An arginine on one helix of a LuxR family transcriptional regulator from Chitinophagaceae lay within reach of both chains of an antibody Fv. The structures and binding effects described here, however reasonable they look, were computed and not measured.

Target sequence: MQTTATNRIETSLSSLSPREVEILYWIAEGKGSKEIAATLHLSVHTVQKHTKNIYRKLDVHNKIEALNKTKWLIASLYRNRN

Starting Fv: VH: QVQLQESGPGLVKPSETLSLTCTVSGGSIRGYPWTWIRQPPGKGLEWIGYILAEDYAVYNPSLKSRVTISVDTSKSQFSLKLSSVTAADTAVYYCATNTDPRSPYGGPMDVWGHGTTVTVSS VL: DIQMTQSPSSVSASVGDRVTITCRASQGIDSELAWYQQKPGKAPKLLIYAASRLQSGVPSRFSGSGSGTDFTLTISSLQPEDFATYYCQQAYSYPLTFGQGTKVEIK

Folding the sequences together gives this model.
Amino acid sequence: MQTTATNRIETSLSSLSPREVEILYWIAEGKGSKEIAATLHLSVHTVQKHTKNIYRKLDVHNKIEALNKTKWLIASLYRNRN
Amino acid sequence: QVQLQESGPGLVKPSETLSLTCTVSGGSIRGYPWTWIRQPPGKGLEWIGYILAEDYAVYNPSLKSRVTISVDTSKSQFSLKLSSVTAADTAVYYCATNTDPRSPYGGPMDVWGHGTTVTVSS
Amino acid sequence: DIQMTQSPSSVSASVGDRVTITCRASQGIDSELAWYQQKPGKAPKLLIYAASRLQSGVPSRFSGSGSGTDFTLTISSLQPEDFATYYCQQAYSYPLTFGQGTKVEIK
Repeated sequence: MQTTATNRIETSLSSLSPREVEILYWIAEGKGSKEIAATLHLSVHTVQKHTKNIYRKLDVHNKIEALNKTKWLIASLYRNRN
Repeated sequence: QVQLQESGPGLVKPSETLSLTCTVSGGSIRGYPWTWIRQPPGKGLEWIGYILAEDYAVYNPSLKSRVTISVDTSKSQFSLKLSSVTAADTAVYYCATNTDPRSPYGGPMDVWGHGTTVTVSS
Repeated sequence: DIQMTQSPSSVSASVGDRVTITCRASQGIDSELAWYQQKPGKAPKLLIYAASRLQSGVPSRFSGSGSGTDFTLTISSLQPEDFATYYCQQAYSYPLTFGQGTKVEIK
């Protein structure tokens, strides 16, 4: 049943900042930190800082875990943008 | 280019629900953060919230218990509902968005509607 | 919430004057700061984004600077159409917040 898990995921995801949501989207699109920095006109250091904050807020340790935890958000953002 | 126009009743009674619609033209309703912002008479701007995807919206905590933003893609519209209104909710209401396709969520509002005045009065 | 405080609340100036408006964030916001112009009865118009980048179609007499907590909007030579209220806005964290505004008036 997706309803209870969706509510918990949505609550957890509400702690992400606007920039963190954007960076998560591009991570899911398969971009690395250098590509994301170029896309968003940020420094690579700034992208890496946001990525660490995303992992901390989601309580995960790497990209695979972050993407697994945010599948519903990523799918929704992808459908909205495509 | 994307253009936005607010519509809805200009007068709402206290305790009722304020309901506004923003019509999107000149572009797709998809891909943009659909935003509501309000401005009380003679005062500054307050961000109400925005919807980033059909099932994901972010609201100002000061309004979160009373506000819903939704999208109707078939009508190219998004809407604001604000329940249990009081005189403090009297304002000009704007819809707005960020049209940068690379960074819509982390950027500013570059397209705005004309605004619609809502007065809460008995 | 990140509070945005603008100075001054109003400024009285003549055409041709250099006008400087400041905006201070209650915590660091990197460069996630925008400036808007609003004329009476009209919606805000985006002037500057990312603290210092000029929006397309905005005259080059407008410039923005700053990062972290302290930001400045400068109008290098005030024109008659620049009499308006100016707002800064942070987009660093939710809720997105605006400064209280600075009214630029004719002297």

Each chain is numbered sequentially. H: and L: mark the antibody's heavy and light chains, and target residues have no prefix. The arginine, R19, formed a salt bridge with L:E32 and a hydrogen bond with H:S103. CDR-H3 also lay against E22, while CDR-H2 reached L13, L73 and S76.

The first variant was H:D55E/H:Y105F. H:D55 had hydrogen-bonded to S76, and H:Y105 had packed against V21, E22, L77 and R81. The result was a poorer predicted binder than the start. H:E55 kept the S76 bond and reached W72, but H:F105, while gaining Y25, lost V21, R81 and a backbone hydrogen bond to E22. A looser CDR-H3 may have been the cost.

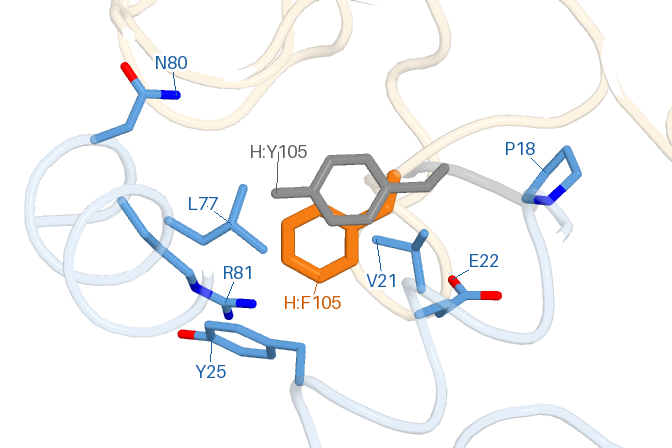
H:Y105F near V21, E22, Y25, L77 and R81, with the old side chain gray, the new one orange and target residues blue. Here and below, any dashes link polar atoms that lie close in one sampled model; the text counts only contacts that most of the models share.

L:S93D/L:Y94L altered CDR-L3, where the serine had grazed P18 and the tyrosine had rested on S17 and P18. This was a better predicted binder and became the best design so far. L:D93 formed a salt bridge with K57, despite the nearby like charge of E20, and L:L94 lay along S15 through P18. Either gain could account for the improvement.

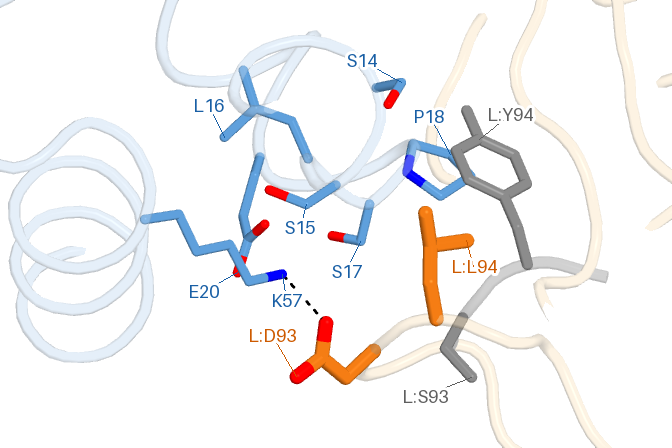
L:S93D and L:Y94L beside S15 through P18, E20 and K57.

In H:R102K/H:G106S, the replaced arginine had hydrogen-bonded to H41, and the glycine had bonded to E22 through its backbone. Predicted binding was about unchanged, and neither mutation was kept. H:K102 made only glancing contacts. H:S106 gained hydrogen bonds to R19 and E22 while H:S103 lost them, suggesting that one serine simply took over from another.

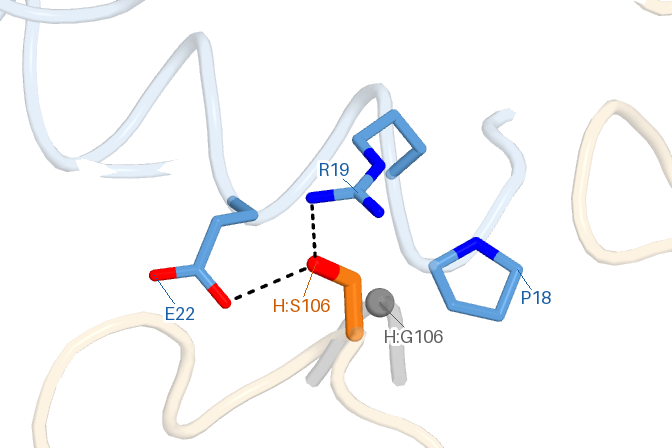
H:G106S beside P18, R19 and E22.

H:R102T/H:S103K/L:E32R changed the same arginine, the serine bonded to R19 and E22, and the glutamate that engaged R19, L42 and H50. It was a much poorer predicted binder, with no reliable placement on the target. Replacing both partners of R19 with positive side chains probably caused repulsion, although the mutations were not tested separately.

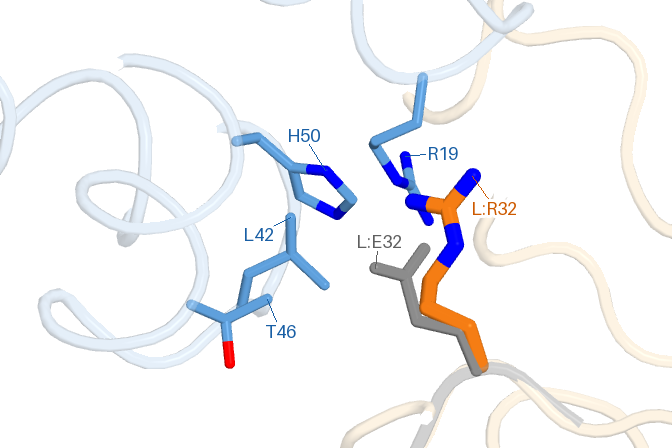
L:E32R near R19, L42 and H50, with the variant superimposed on the earlier design's pose.

Next came H:Y56L/H:G106Y/L:L94M. H:Y56 had packed against L13, V21 and L73 and hydrogen-bonded to the L13 backbone, H:G106 had bonded to E22, and L:L94 had covered S15 through P18. This combination was a far poorer predicted binder. H:L56 lost L13 and V21, and L:M94 retained only S17. These losses may have outweighed the new packing of H:Y106 against P18, R19 and E22.

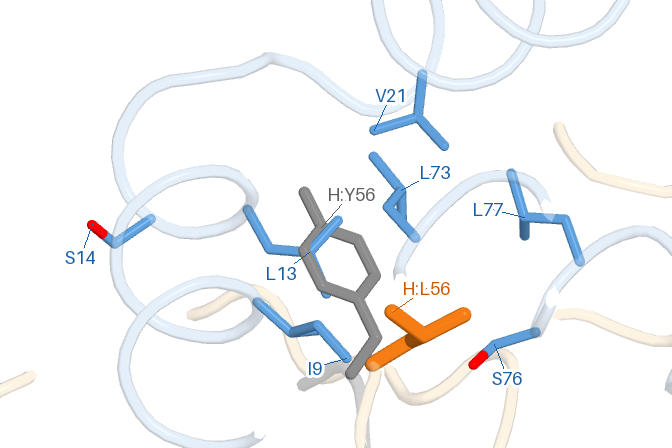
H:Y56L among L13, V21, L73, S76 and L77.

H:D55E/H:Y105F was then made in the best design so far, where H:D55 touched W72 and H:Y105 touched E22 and L77. The variant was neither a better nor a poorer predicted binder and was set aside. H:F105 added Y25 and R81 and kept its backbone bond to E22, while H:E55 turned to N7. Lost contact between H:R102 and H41 may have offset the gains.

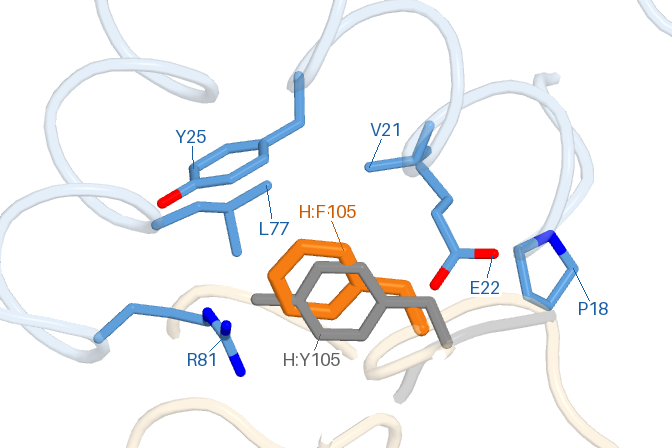
H:Y105F near E22, Y25, L77 and R81.

H:E54P/H:D55E/L:D93S replaced a glutamate with no lasting contact, the aspartate against W72, and the aspartate paired with K57. A poorer predicted binder resulted. H:P54 skimmed N80 and H:E55 engaged S76 and R79, but L:S93 only brushed S17. Losing the K57 salt bridge was the likeliest cause.

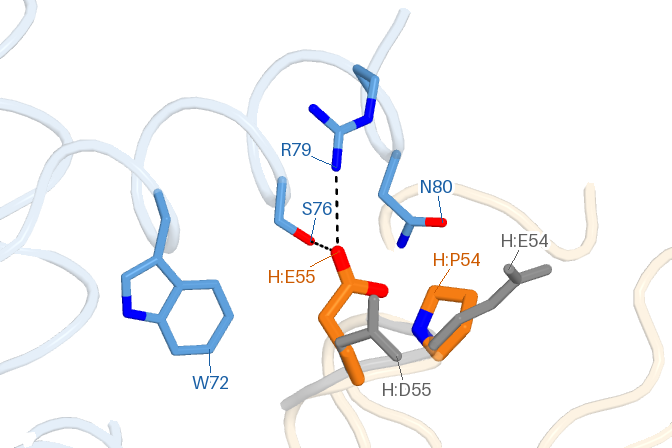
H:E54P and H:D55E near W72, S76, R79 and N80.

H:R30E/L:R53Q removed two arginines, the first lightly touching R79 and N80 and the second H41. This too was a poorer predicted binder. H:E30 packed against N80 and L:Q53 against H41, so the mutated positions offered no clear explanation. Elsewhere, H:L52 and H:R102 lost their hydrogen bonds to those same target residues.

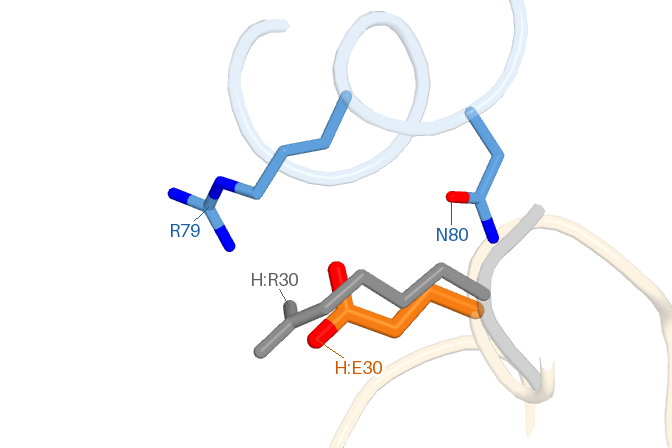
H:R30E near R79 and N80, with the old binder superimposed on the new pose.

In H:G31L/L:D93W, the original glycine had shared a backbone hydrogen bond with N80, and the aspartate had paired with K57. The variant was a much poorer predicted binder. H:L31 packed against N80 and R81, and L:W93 against N53 and K57, but both polar interactions vanished. Bulk apparently could not replace them.

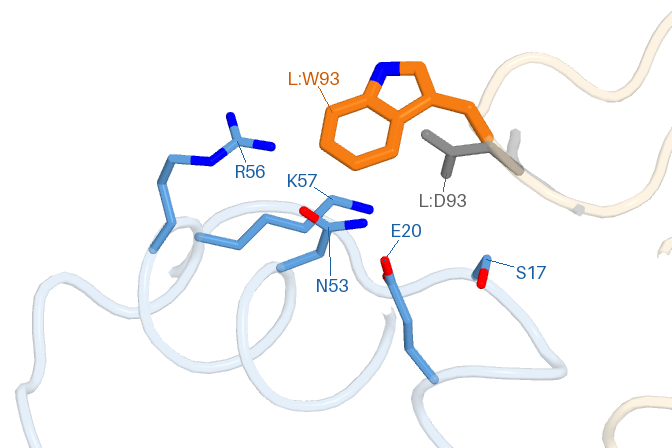
L:D93W near E20, N53 and K57.

H:E54P/L:A91L changed a glutamate without a steady partner and an alanine at the fringe of R19. It was a better predicted binder and became the best design so far. Neither new side chain did more than graze the target, but L:E32 now packed against R19 and L:Y92 hydrogen-bonded to N53. The benefit may have been indirect, through the shaping of the loops.

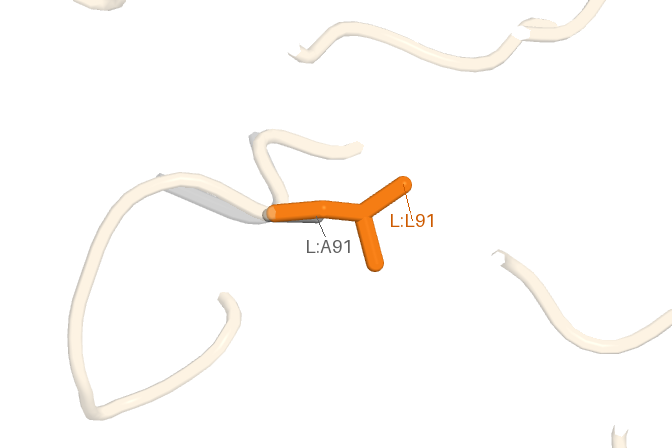
L:A91L, with no target residue close enough to be drawn.

H:Y56R/H:S103N replaced the tyrosine against L13, V21 and L73 and the serine bonded to R19 and E22. The outcome was a far poorer predicted binder. H:R56 formed a salt bridge with E10 but lost L13 and V21, and H:N103 kept R19 but lost E22. A charged side chain was probably ill suited to the tyrosine's hydrophobic patch.

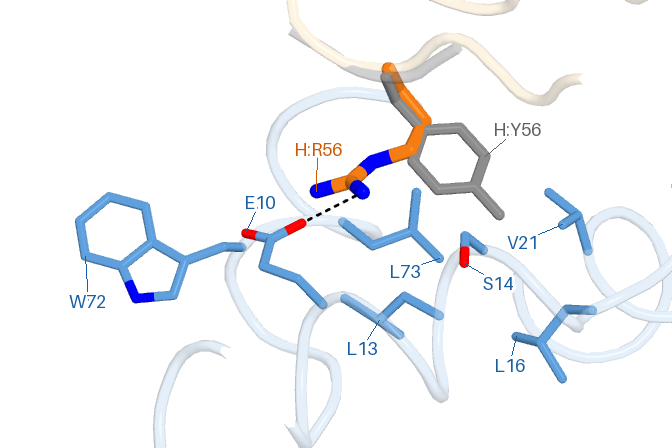
H:Y56R near E10, L13, V21 and L73.

H:Y50F/H:Y56P changed that tyrosine together with another, which rested on P18. This was also a much poorer predicted binder. H:F50 still met P18, whereas H:P56 touched only L13, and neighboring CDR-H2 residues lost bonds to S76 and N80. Proline likely covered too little surface and may have distorted the loop.

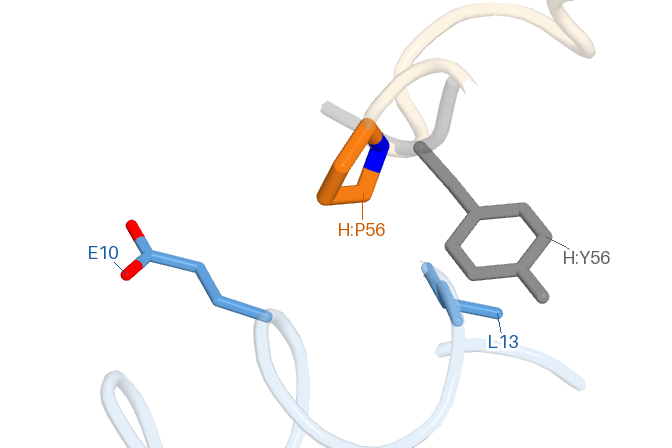
H:Y56P near E10 and L13, with the old binder superimposed on the new pose.

With H:R30L/H:Y56M, the residues replaced were the arginine skirting R79, N80 and N82 and, again, the tyrosine on the L13 patch. The pair gave a poorer predicted binder. H:L30 packed against N80, but H:M56 held only L73. Hydrophobicity alone seemed insufficient without the tyrosine's broad ring and hydrogen-bonding hydroxyl.

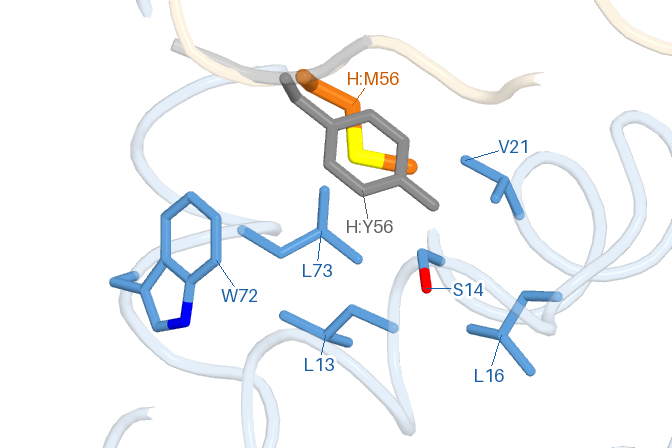
H:Y56M near L13, V21 and L73.

H:Y56E/H:G106D/L:G28H altered the same tyrosine, the glycine bonded to E22, and a glycine on the edge of K49. It was a far poorer predicted binder and could not be positioned with confidence. One carboxylate facing a hydrophobic patch and another beside E22 were both plausible liabilities.

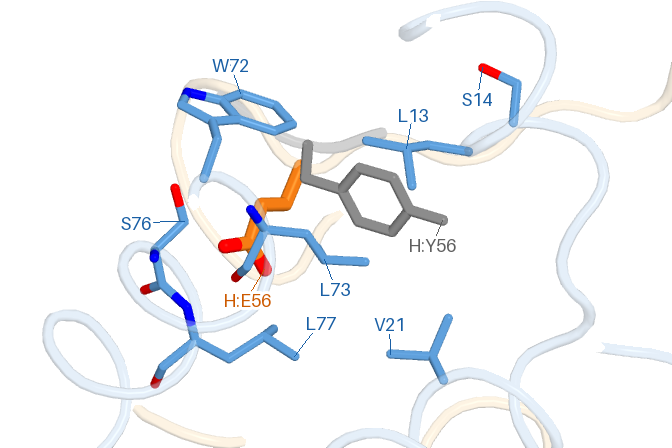
H:Y56E near L13, V21 and L73, with the variant superimposed on the earlier design's pose.

In L:R53Y/L:L94E, the arginine had packed against H41 and the leucine along S15 through P18. A much poorer predicted binder emerged, and its pose shifted. L:Y53 still touched H41, but L:E94 traded the leucine's packing for a hydrogen bond to the S17 backbone, which was probably inadequate compensation.

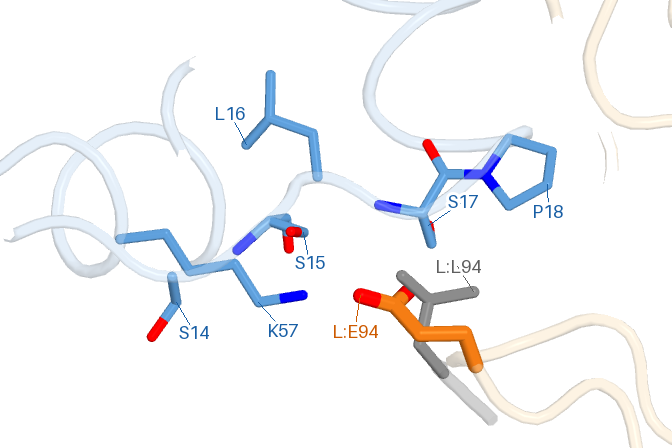
L:L94E beside S15 through P18.

H:L52T/H:G106A replaced a leucine that packed against L77 and the glycine bonded to E22. The variant was a poorer predicted binder. H:T52 kept the backbone bond to N80 but lost L77, and H:A106 met P18 and R19 but lost the E22 bond. Either loss could have been responsible.

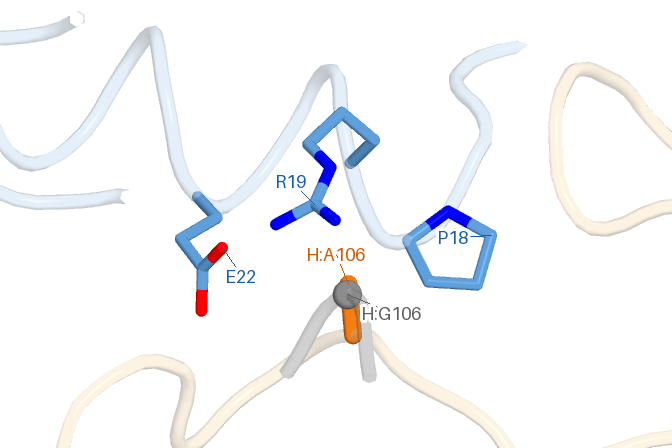
H:G106A beside P18, R19 and E22.

H:D55E/H:Y105F/L:A50V joined the earlier pair to a mutation at an alanine with no regular contact. H:D55 by now engaged W72, S76 and R79, and H:Y105 touched E22 and L77. This was a better predicted binder, and all three mutations were kept. H:E55 preserved the aspartate's contacts and packed against S76, H:F105 added Y25 and R81, and L:V50 brushed R19 and L40 through L42. H:P104 also gained E22 and W26. Broader packing may explain the gain, but because the background had changed since the pair was last tried, the valine alone could not be credited.

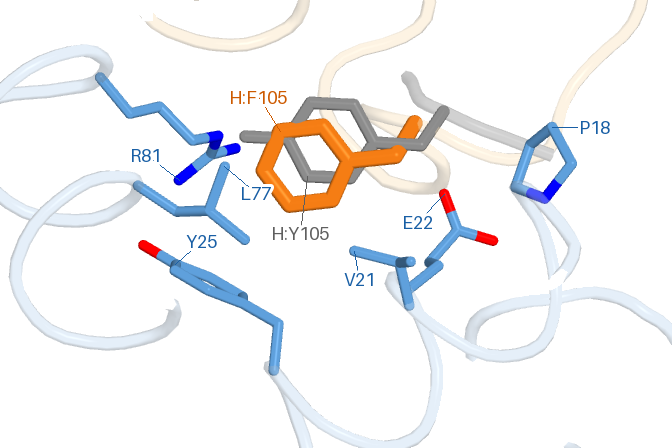
H:Y105F among E22, Y25, L77 and R81.

That variant was the best overall and a far better predicted binder than the start, with a confidently modelled interface. It carried H:E54P/H:D55E/H:Y105F and L:A50V/L:A91L/L:S93D/L:Y94L.

Final Fv: VH: QVQLQESGPGLVKPSETLSLTCTVSGGSIRGYPWTWIRQPPGKGLEWIGYILAPEYAVYNPSLKSRVTISVDTSKSQFSLKLSSVTAADTAVYYCATNTDPRSPFGGPMDVWGHGTTVTVSS VL: DIQMTQSPSSVSASVGDRVTITCRASQGIDSELAWYQQKPGKAPKLLIYVASRLQSGVPSRFSGSGSGTDFTLTISSLQPEDFATYYCQQLYDLPLTFGQGTKVEIK

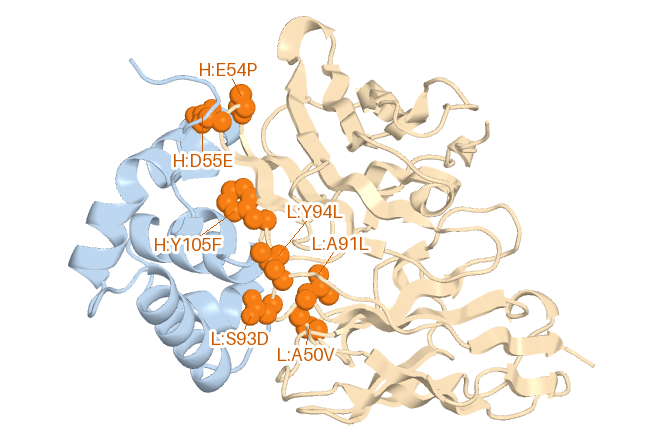
The final complex, with the target pale blue, the binder pale orange and side chains that differ from the start as orange spheres.

For this target, the predictions favor tyrosine at H:56, covering L13, V21 and L73 and bonding to the L13 backbone. Every variant that replaced it fared worse, though each had other mutations too. They also favor leucine at L:94 along S15 to S17, leucine at H:52 against L77, and an aromatic ring at H:105 between E22 and L77. Around this packing, acidic residues suit the target's positive charges: L:E32 for R19, L:D93 for K57, L:D30 for K49, and aspartate or glutamate at H:55 for R79. Serine at H:103 bridges R19 and E22, and glycines at H:31 and H:106 supply backbone bonds to N80 and E22. The predictions argue against positive charge facing R19, charge on the hydrophobic contacts at H:56 and L:94, and bulky side chains in place of those glycines or the aspartate paired with K57.